# An antibody Fv against a DUF739 domain-containing protein

Target, from *Pseudoramibacter* sp.: MIDTDSLHKMMADRHYDDAKMAQKLGLSAEEFAHRMEIGIFGSDEIETMIKELDIQNPEAIFFSQN

Starting Fv, numbered sequentially along each chain: VH: QVQLVQSGAEVKKPGSSVKVSCKASGGSIRYDVVSWVRQAPGQGLEWMGWIIPILDKSNYAQKFQGRVIITADESSNTAYMELNSLKSEDTAVYYCAKKPYLPPGTRRGSSSDNLEIWGQGTMVTVSS VL: DIVLTQTPLSLPVSLGDQASISCRSSQSIVNSNGISYLHWYLQKPGQSPKLLIYKTSNRASGVPDRFSGSGSGTDFTLKISRVEAEDLGVYFCSQEYFLTRYTFGAGTKLELK

Backbone model:
Amino acid sequence: MIDTDSLHKMMADRHYDDAKMAQKLGLSAEEFAHRMEIGIFGSDEIETMIKELDIQNPEAIFFSQN
Amino acid sequence: QVQLVQSGAEVKKPGSSVKVSCKASGGSIRYDVVSWVRQAPGQGLEWMGWIIPILDKSNYAQKFQGRVIITADESSNTAYMELNSLKSEDTAVYYCAKKPYLPPGTRRGSSSDNLEIWGQGTMVTVSS
Amino acid sequence: DIVLTQTPLSLPVSLGDQASISCRSSQSIVNSNGISYLHWYLQKPGQSPKLLIYKTSNRASGVPDRFSGSGSGTDFTLKISRVEAEDLGVYFCSQEYFLTRYTFGAGTKLELK
Repeated sequence: MIDTDSLHKMMADRHYDDAKMAQKLGLSAEEFAHRMEIGIFGSDEIETMIKELDIQNPEAIFFSQN
Repeated sequence: QVQLVQSGAEVKKPGSSVKVSCKASGGSIRYDVVSWVRQAPGQGLEWMGWIIPILDKSNYAQKFQGRVIITADESSNTAYMELNSLKSEDTAVYYCAKKPYLPPGTRRGSSSDNLEIWGQGTMVTVSS
Repeated sequence: DIVLTQTPLSLPVSLGDQASISCRSSQSIVNSNGISYLHWYLQKPGQSPKLLIYKTSNRASGVPDRFSGSGSGTDFTLKISRVEAEDLGVYFCSQEYFLTRYTFGAGTKLELK
């Protein structure tokens, strides 16, 4: 599952709030919130977040145990 | 090379169930979306559902909701599609297909061009 | 569900002709960045379908540049600039809006006159 807390922390460190990240992913704010709720992002959306947030260990964020 | 190898053809009676396997070689299905698509003789393609093994999440086309169960076993690198309450209209070739859920760039050092791979198909015939 | 309507259902051609196949969606399938997850497949007799074009206009690996895709919103087109014998078969469009449900068009058979 997605580690929502870690993702939000990385976003804050790079000056992204939910609205700004949603825009980068091509999503409305409501669509982004739904993605976070169900834990499913598309392949392009994950790739974009990795690039924008410079995620070094994507597995720890997108496939967290809890 | 990554390949998807499906189980052999089956002949079934109406009302029974079938479970088709799809074994991946050369790469783990853990990070993929695995879809099942069927094709009745002389007809078009019909999507049935997918599974994302690392998330343990499945999604089904509305037509098949309640009759199909799609699962994956990462230890055997195999996906399964089970279709219940078979009817003659379910006679078709059943394909599995996979594509990355986690894009190739998210796996360090990966340069895979394999965006989508299909199995050879499994003929399921439902007749009395 | 989103319905994809392909036209024509059969397209007789001579080798070397330009061919054009249409796929129309029952509702808009473009995201807020202008991307449509509309794909094209070729199925040759006795074979599994093979991905040809993804996300409207991107050629899959190994696909010749005589294949091109275009469109936005509800109207999409696959073009073949010079049909070769290996291009004969059935072409399907598909869409995967929001990763939840996929649909296919009914197919277009590209065949010799």

All structures and binding changes here came from computational modelling of the interface, not from measurement.

## The heavy-chain loops around target Phe63

The first variant changed heavy-chain Ile54 to Tyr and Tyr101 to Ile. Both original residues lay against target Phe63, and Tyr101 also met target Ile46. Benchmarked against the starting design, the initial template, it ranked far lower for predicted binding. No reliable complex emerged. Added bulk at 54 or shortened reach at 101 may have spoiled the fit.

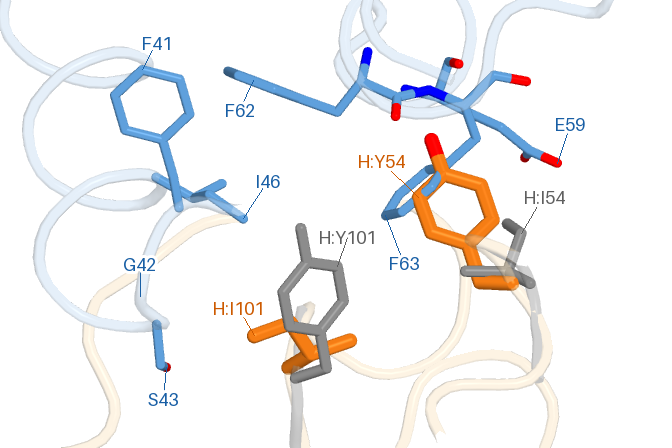
Heavy-chain Ile54 to Tyr and Tyr101 to Ile, overlaid on the template's pose near target Ile46 and Phe63, with old side chains gray, new ones orange and target residues blue. Throughout, dashed lines are the polar contacts of just the one model drawn; the description keeps to bonds found in a majority of the models.

Next came heavy-chain Leu55 to Ala and Tyr101 to Met, again replacing residues that touched target Phe63. The pair boosted predicted affinity and became the template. The antibody shifted: Ala55 met target Ile40, Met101 formed a backbone hydrogen bond with target Ser43, and heavy-chain Arg108 reached target Phe63. The smaller alanine and flexible methionine perhaps allowed this repositioning.

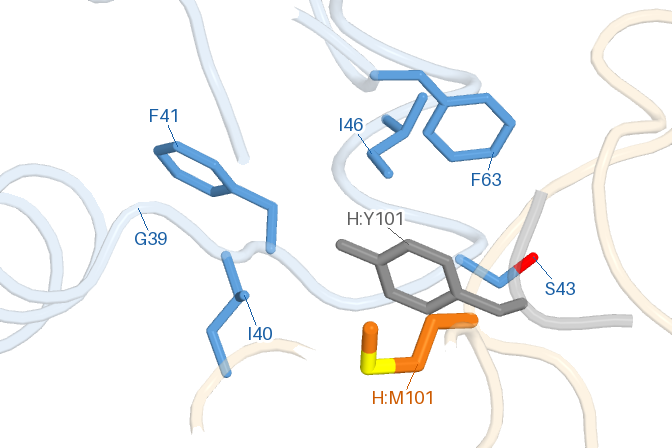
Heavy-chain Tyr101 to Met near target Ser43, Ile46 and Phe63.

## The light-chain CDR3 and its partners

Heavy-chain Tyr31 to Met was combined with light-chain Lys55 to Arg and Tyr97 to Trp. Tyr31 had grazed target Phe63, Lys55 had formed a salt bridge with target Asp44, and Tyr97 had hydrogen-bonded to target Glu31. Predicted affinity came out far behind the template's, with no dependable pose. Arginine kept the charge, but it and tryptophan may have needed more room.

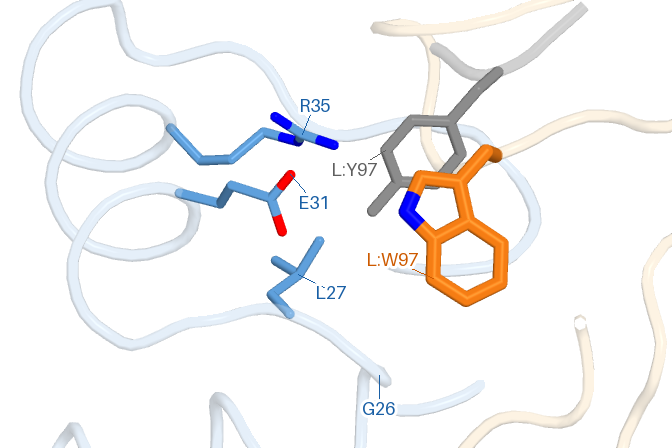
Light-chain Tyr97 to Trp near target Glu31 and Arg35.

Light-chain Tyr97 to Leu and Phe98 to Pro altered the partner of target Glu31 and a ring resting on target Arg35, Ile40, Phe41 and Gly42. Upon these mutations, the complex was predicted to form far less readily. The model could not place it with confidence. Losing both aromatic surfaces was a plausible cause, and proline may have distorted the loop.

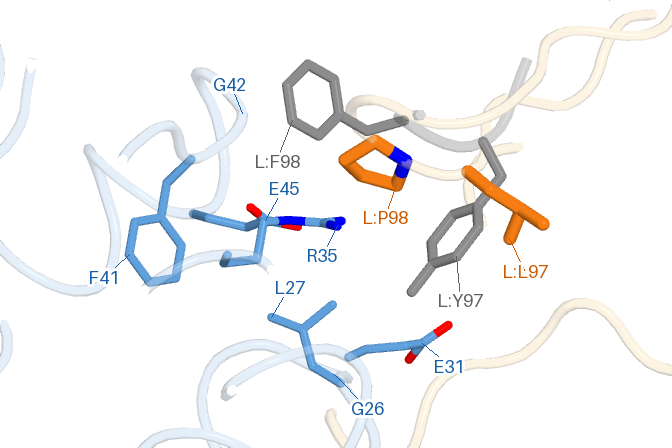
Light-chain Tyr97 to Leu and Phe98 to Pro near target Glu31, Arg35 and Phe41.

Another variant carried heavy-chain Tyr31 to Trp and Arg108 to Asn, with light-chain Phe98 to Ile. Tyr31 had brushed target Phe63, Arg108 had hydrogen-bonded to that residue's backbone, and Phe98 had covered the patch around target Phe41. The mutations made predicted binding much weaker and left the pose uncertain. Asparagine possibly fell short, and branched isoleucine may have substituted poorly for a flat ring.

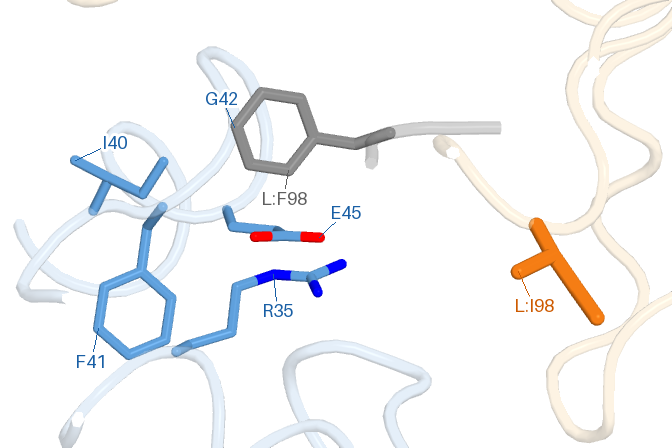
Light-chain Phe98 to Ile, overlaid on the template's pose near target Arg35, Ile40 and Phe41.

## The heavy-chain CDR3

Heavy-chain Leu102 to Glu, Pro103 to Tyr and Arg108 to Leu were tried together. Leu102 and Arg108 had contacted target Phe63, while Pro103 had sat against target Ile46 and Glu47. Against the template, this variant ranked far lower for computed binding. It had no reliable pose. A charge on a hydrophobic patch was probably costly, as was replacing a compact, rigid proline.

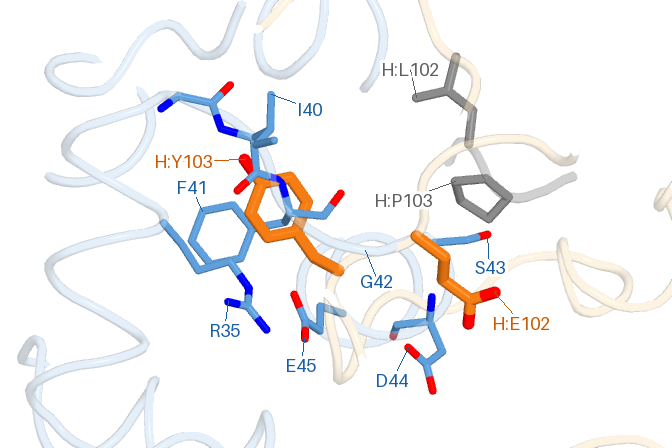
Heavy-chain Leu102 to Glu and Pro103 to Tyr, overlaid on the template's pose, with target Phe41, Ser43 and Asp44.

Heavy-chain Pro103 to Ala and Thr106 to Leu accompanied light-chain Asn33 to Gln. Pro103 had met target Ile46 and Glu47, Thr106 had touched target Pro58, and Asn33 had hydrogen-bonded to the backbone of target Lys24. The mutations severely compromised predicted affinity. Leu106 additionally reached target Glu59 and Phe63, but Ala103 only skimmed Glu47 and Gln33 lost the hydrogen bond. The extra hydrophobic contact apparently could not repay those losses.

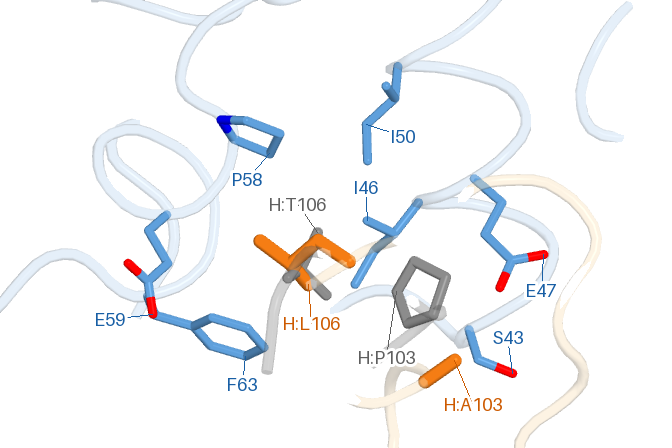
Heavy-chain Pro103 to Ala and Thr106 to Leu near target Ile46, Glu47 and Pro58.

Heavy-chain Pro100 to Glu and Met101 to Tyr followed. Pro100 had scarcely touched target Ser43, to which Met101 was bonded through its backbone. Predicted affinity came out ahead, and this variant became the template. In a shifted pose, the restored Tyr101 hydrogen-bonded to target Ser43 and the backbone of target Phe41, and lay against target Gly42, Ile46 and Phe63. Heavy-chain Ile54 and Ala55 also met Phe63. Tyrosine's ring and hydroxyl seemed well suited here, although Glu100, making little contact, may have helped by loosening the loop.

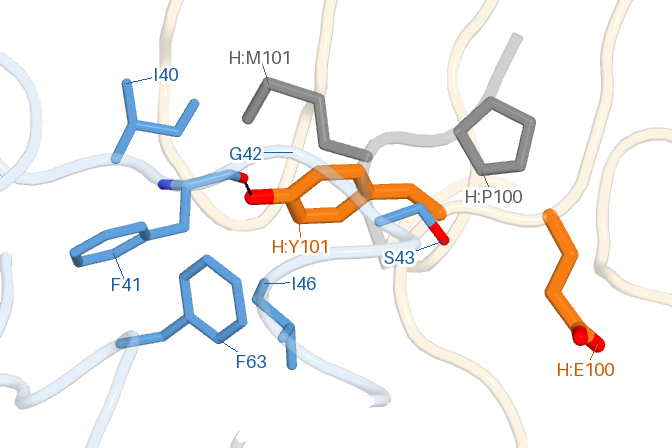
Heavy-chain Pro100 to Glu and Met101 to Tyr near target Phe41, Ser43 and Phe63.

Heavy-chain Arg107 to Asp and Ser112 to Val, with light-chain Tyr102 to Ile, changed residues lacking any persistent target contact. With these mutations, the modelled complex formed far less readily. Val112 brushed target Ser43, while heavy-chain Tyr101 lost its hold on that serine, suggesting an indirect disturbance of the loop.

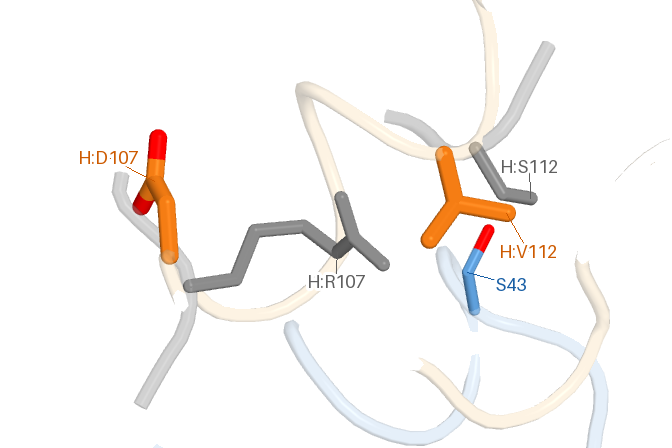
Heavy-chain Arg107 to Asp and Ser112 to Val near target Ser43, with the template overlaid on the variant's pose.

Heavy-chain Arg107 to Asp and Ser112 to Val were then tried alone at those same non-contacting positions. They made predicted binding much weaker than the template's. The pose moved, Asp107 grazed target Gln56, and heavy-chain Tyr101 again lost its bond to target Ser43. The light-chain mutation was therefore not needed for a large loss.

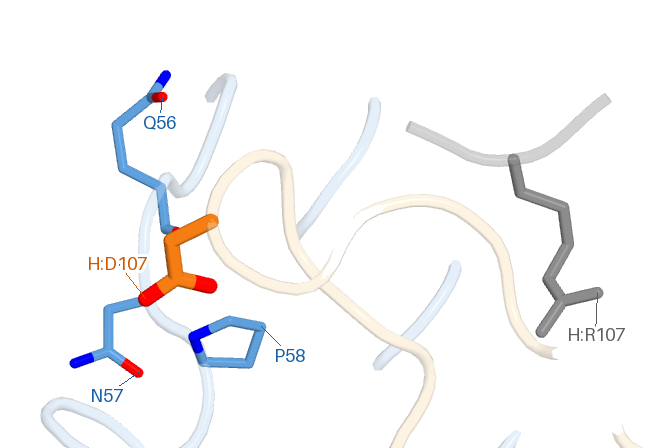
Heavy-chain Arg107 to Asp near target Gln56, Asn57 and Pro58, with the template overlaid on the variant's pose.

Heavy-chain Tyr101 to Asp and light-chain Tyr97 to Pro replaced the rings facing target Ile46 and Phe63 and target Glu31, respectively. Compared with the template, the variant ranked far lower for predicted binding. No trustworthy pose was found. A short carboxylate probably suited the hydrophobic patch poorly, though proline may have contributed.

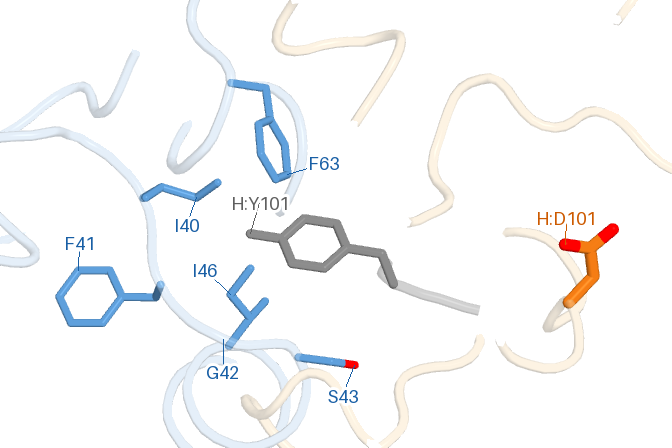
Heavy-chain Tyr101 to Asp, overlaid on the template's pose near target Phe41, Ile46 and Phe63.

Heavy-chain Tyr101 to Asn was paired with heavy-chain Arg107 to Phe. Tyr101 had spanned target Phe41, Ile46 and Phe63, whereas Arg107 had no lasting partner. The mutations sharply reduced predicted affinity, and the pose was unresolved. Like isoleucine and aspartate before it, asparagine may have lacked the reach of methionine or tyrosine.

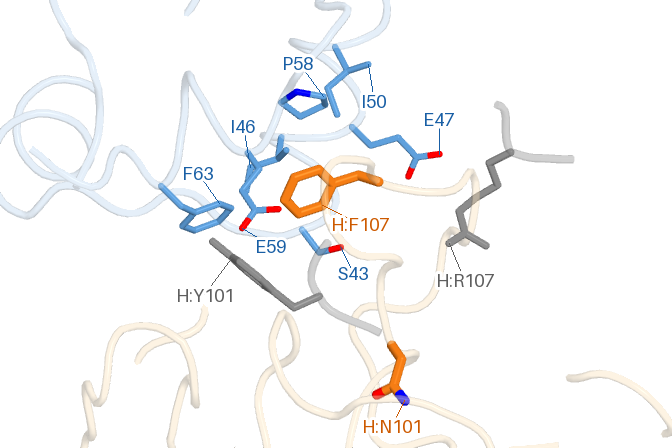
Heavy-chain Tyr101 to Asn and Arg107 to Phe, overlaid on the template's pose near target Ile46, Pro58 and Phe63.

## The rim around target Asp44, Gln56 and Gly26

Heavy-chain Arg107 to Asp and light-chain Tyr102 to Ile, both at positions without stable contacts, joined light-chain Tyr37 to Phe. Tyr37 had hydrogen-bonded to target Asp44. Predicted affinity came out ahead of the template's, and all three mutations were carried forward. Phe37 still rested on Asp44 without the bond, Asp107 met target Gln56, and Ile102 remained out of contact. Heavy-chain Thr106 gained target Ile50 and Asp54, and heavy-chain Glu100 bonded through its backbone to target Ser43. Better seating of the heavy-chain loop may explain the gain. Since Asp107 was tolerated here, Val112 became the likelier cause of the earlier losses, unless Phe37 compensated.

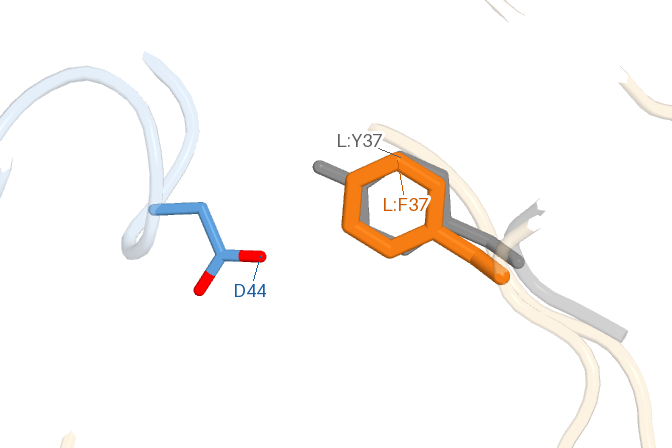
Light-chain Tyr37 to Phe beside target Asp44.

Heavy-chain Thr106 to Ile was combined with light-chain Asn33 to Ser and Phe98 to Leu. Thr106 had hydrogen-bonded to target Asp54, Ile55 and Gln56, and Asn33 to the backbone of target Gln23. Phe98 had covered the patch around target Phe41. Upon mutation, the complex was predicted to form much less readily. Ile106 kept the backbone bond to Ile55 but lost the others, Ser33 bonded to target Gly26 instead, and Leu98 only grazed target Arg35 and Glu45. The missing hydroxyl and ring were both plausible causes.

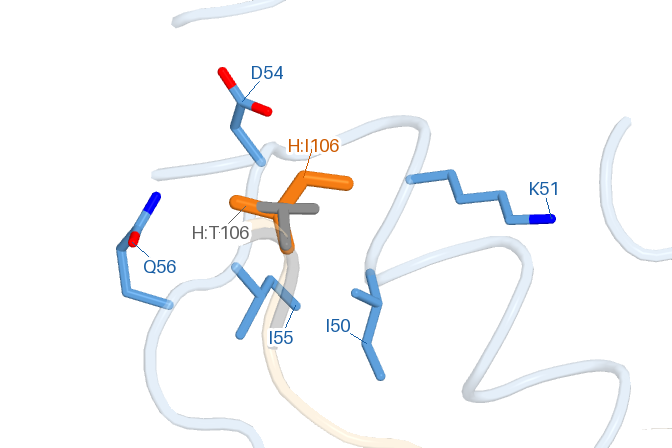
Heavy-chain Thr106 to Ile near target Ile50, Asp54 and Gln56.

Heavy-chain Pro104 to Lys and light-chain Tyr97 to Phe altered residues in only glancing contact, Pro104 with target Ile50 and Pro58, and Tyr97 around target Glu31. They made predicted binding far weaker. Neither new residue held a contact, and heavy-chain Thr106 lost its hydrogen bonds to target Asp54, Ile55 and Gln56. Pro104 may have braced that loop, although the missing tyrosine hydroxyl could also have mattered.

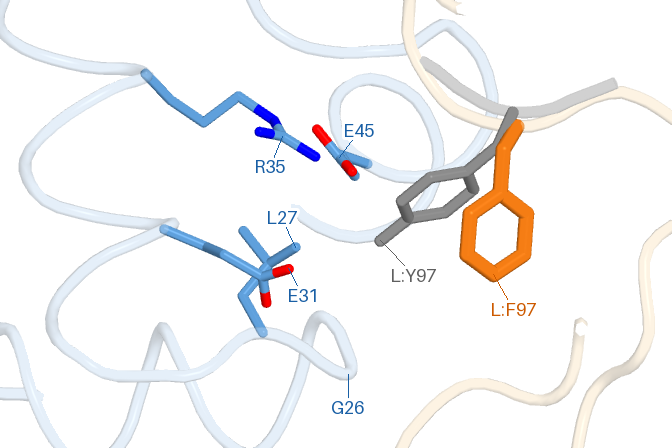
Light-chain Tyr97 to Phe near target Leu27, Glu31 and Arg35.

## What the target wants from a binder

The best design ranked far above the start for predicted binding and had a confidently modelled interface. It carried heavy-chain Leu55 to Ala, Pro100 to Glu and Arg107 to Asp, with light-chain Tyr37 to Phe and Tyr102 to Ile.

Final Fv: VH: QVQLVQSGAEVKKPGSSVKVSCKASGGSIRYDVVSWVRQAPGQGLEWMGWIIPIADKSNYAQKFQGRVIITADESSNTAYMELNSLKSEDTAVYYCAKKEYLPPGTDRGSSSDNLEIWGQGTMVTVSS VL: DIVLTQTPLSLPVSLGDQASISCRSSQSIVNSNGISFLHWYLQKPGQSPKLLIYKTSNRASGVPDRFSGSGSGTDFTLKISRVEAEDLGVYFCSQEYFLTRITFGAGTKLELK

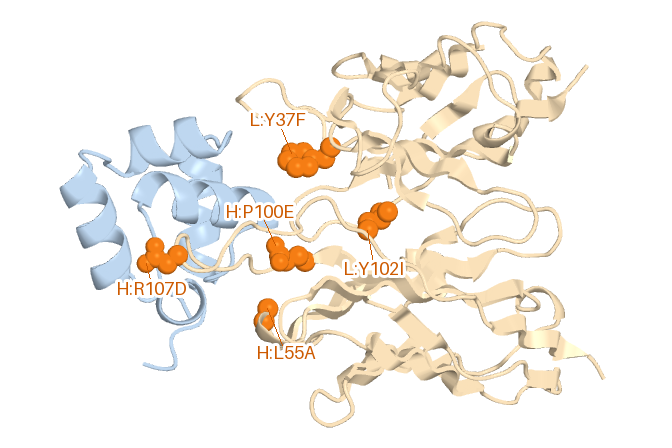
The final complex, with the target pale blue, the antibody pale orange and side chains differing from the start as orange spheres.

No mutation was tested singly, so these preferences were inferred. The predictions favored covering target Ile46, Ile50 and Phe63 with heavy-chain Tyr101, Leu102 and Pro103, keeping Pro104 to shape the loop. They favored a small hydroxyl-bearing residue at heavy-chain 106 for target Asp54 and Gln56, and an aromatic ring at light-chain 98 over target Arg35 and Phe41. Light-chain Tyr97 and Asn33 were best retained. Positive charges, heavy-chain Arg30 and light-chain Lys55, complemented target Glu59 and Asp44.

The predictions disfavored short side chains at heavy-chain 101, charge at heavy-chain 102, valine at heavy-chain 112, and trading the loop's prolines at 103 and 104 or its Thr106 for bulkier residues.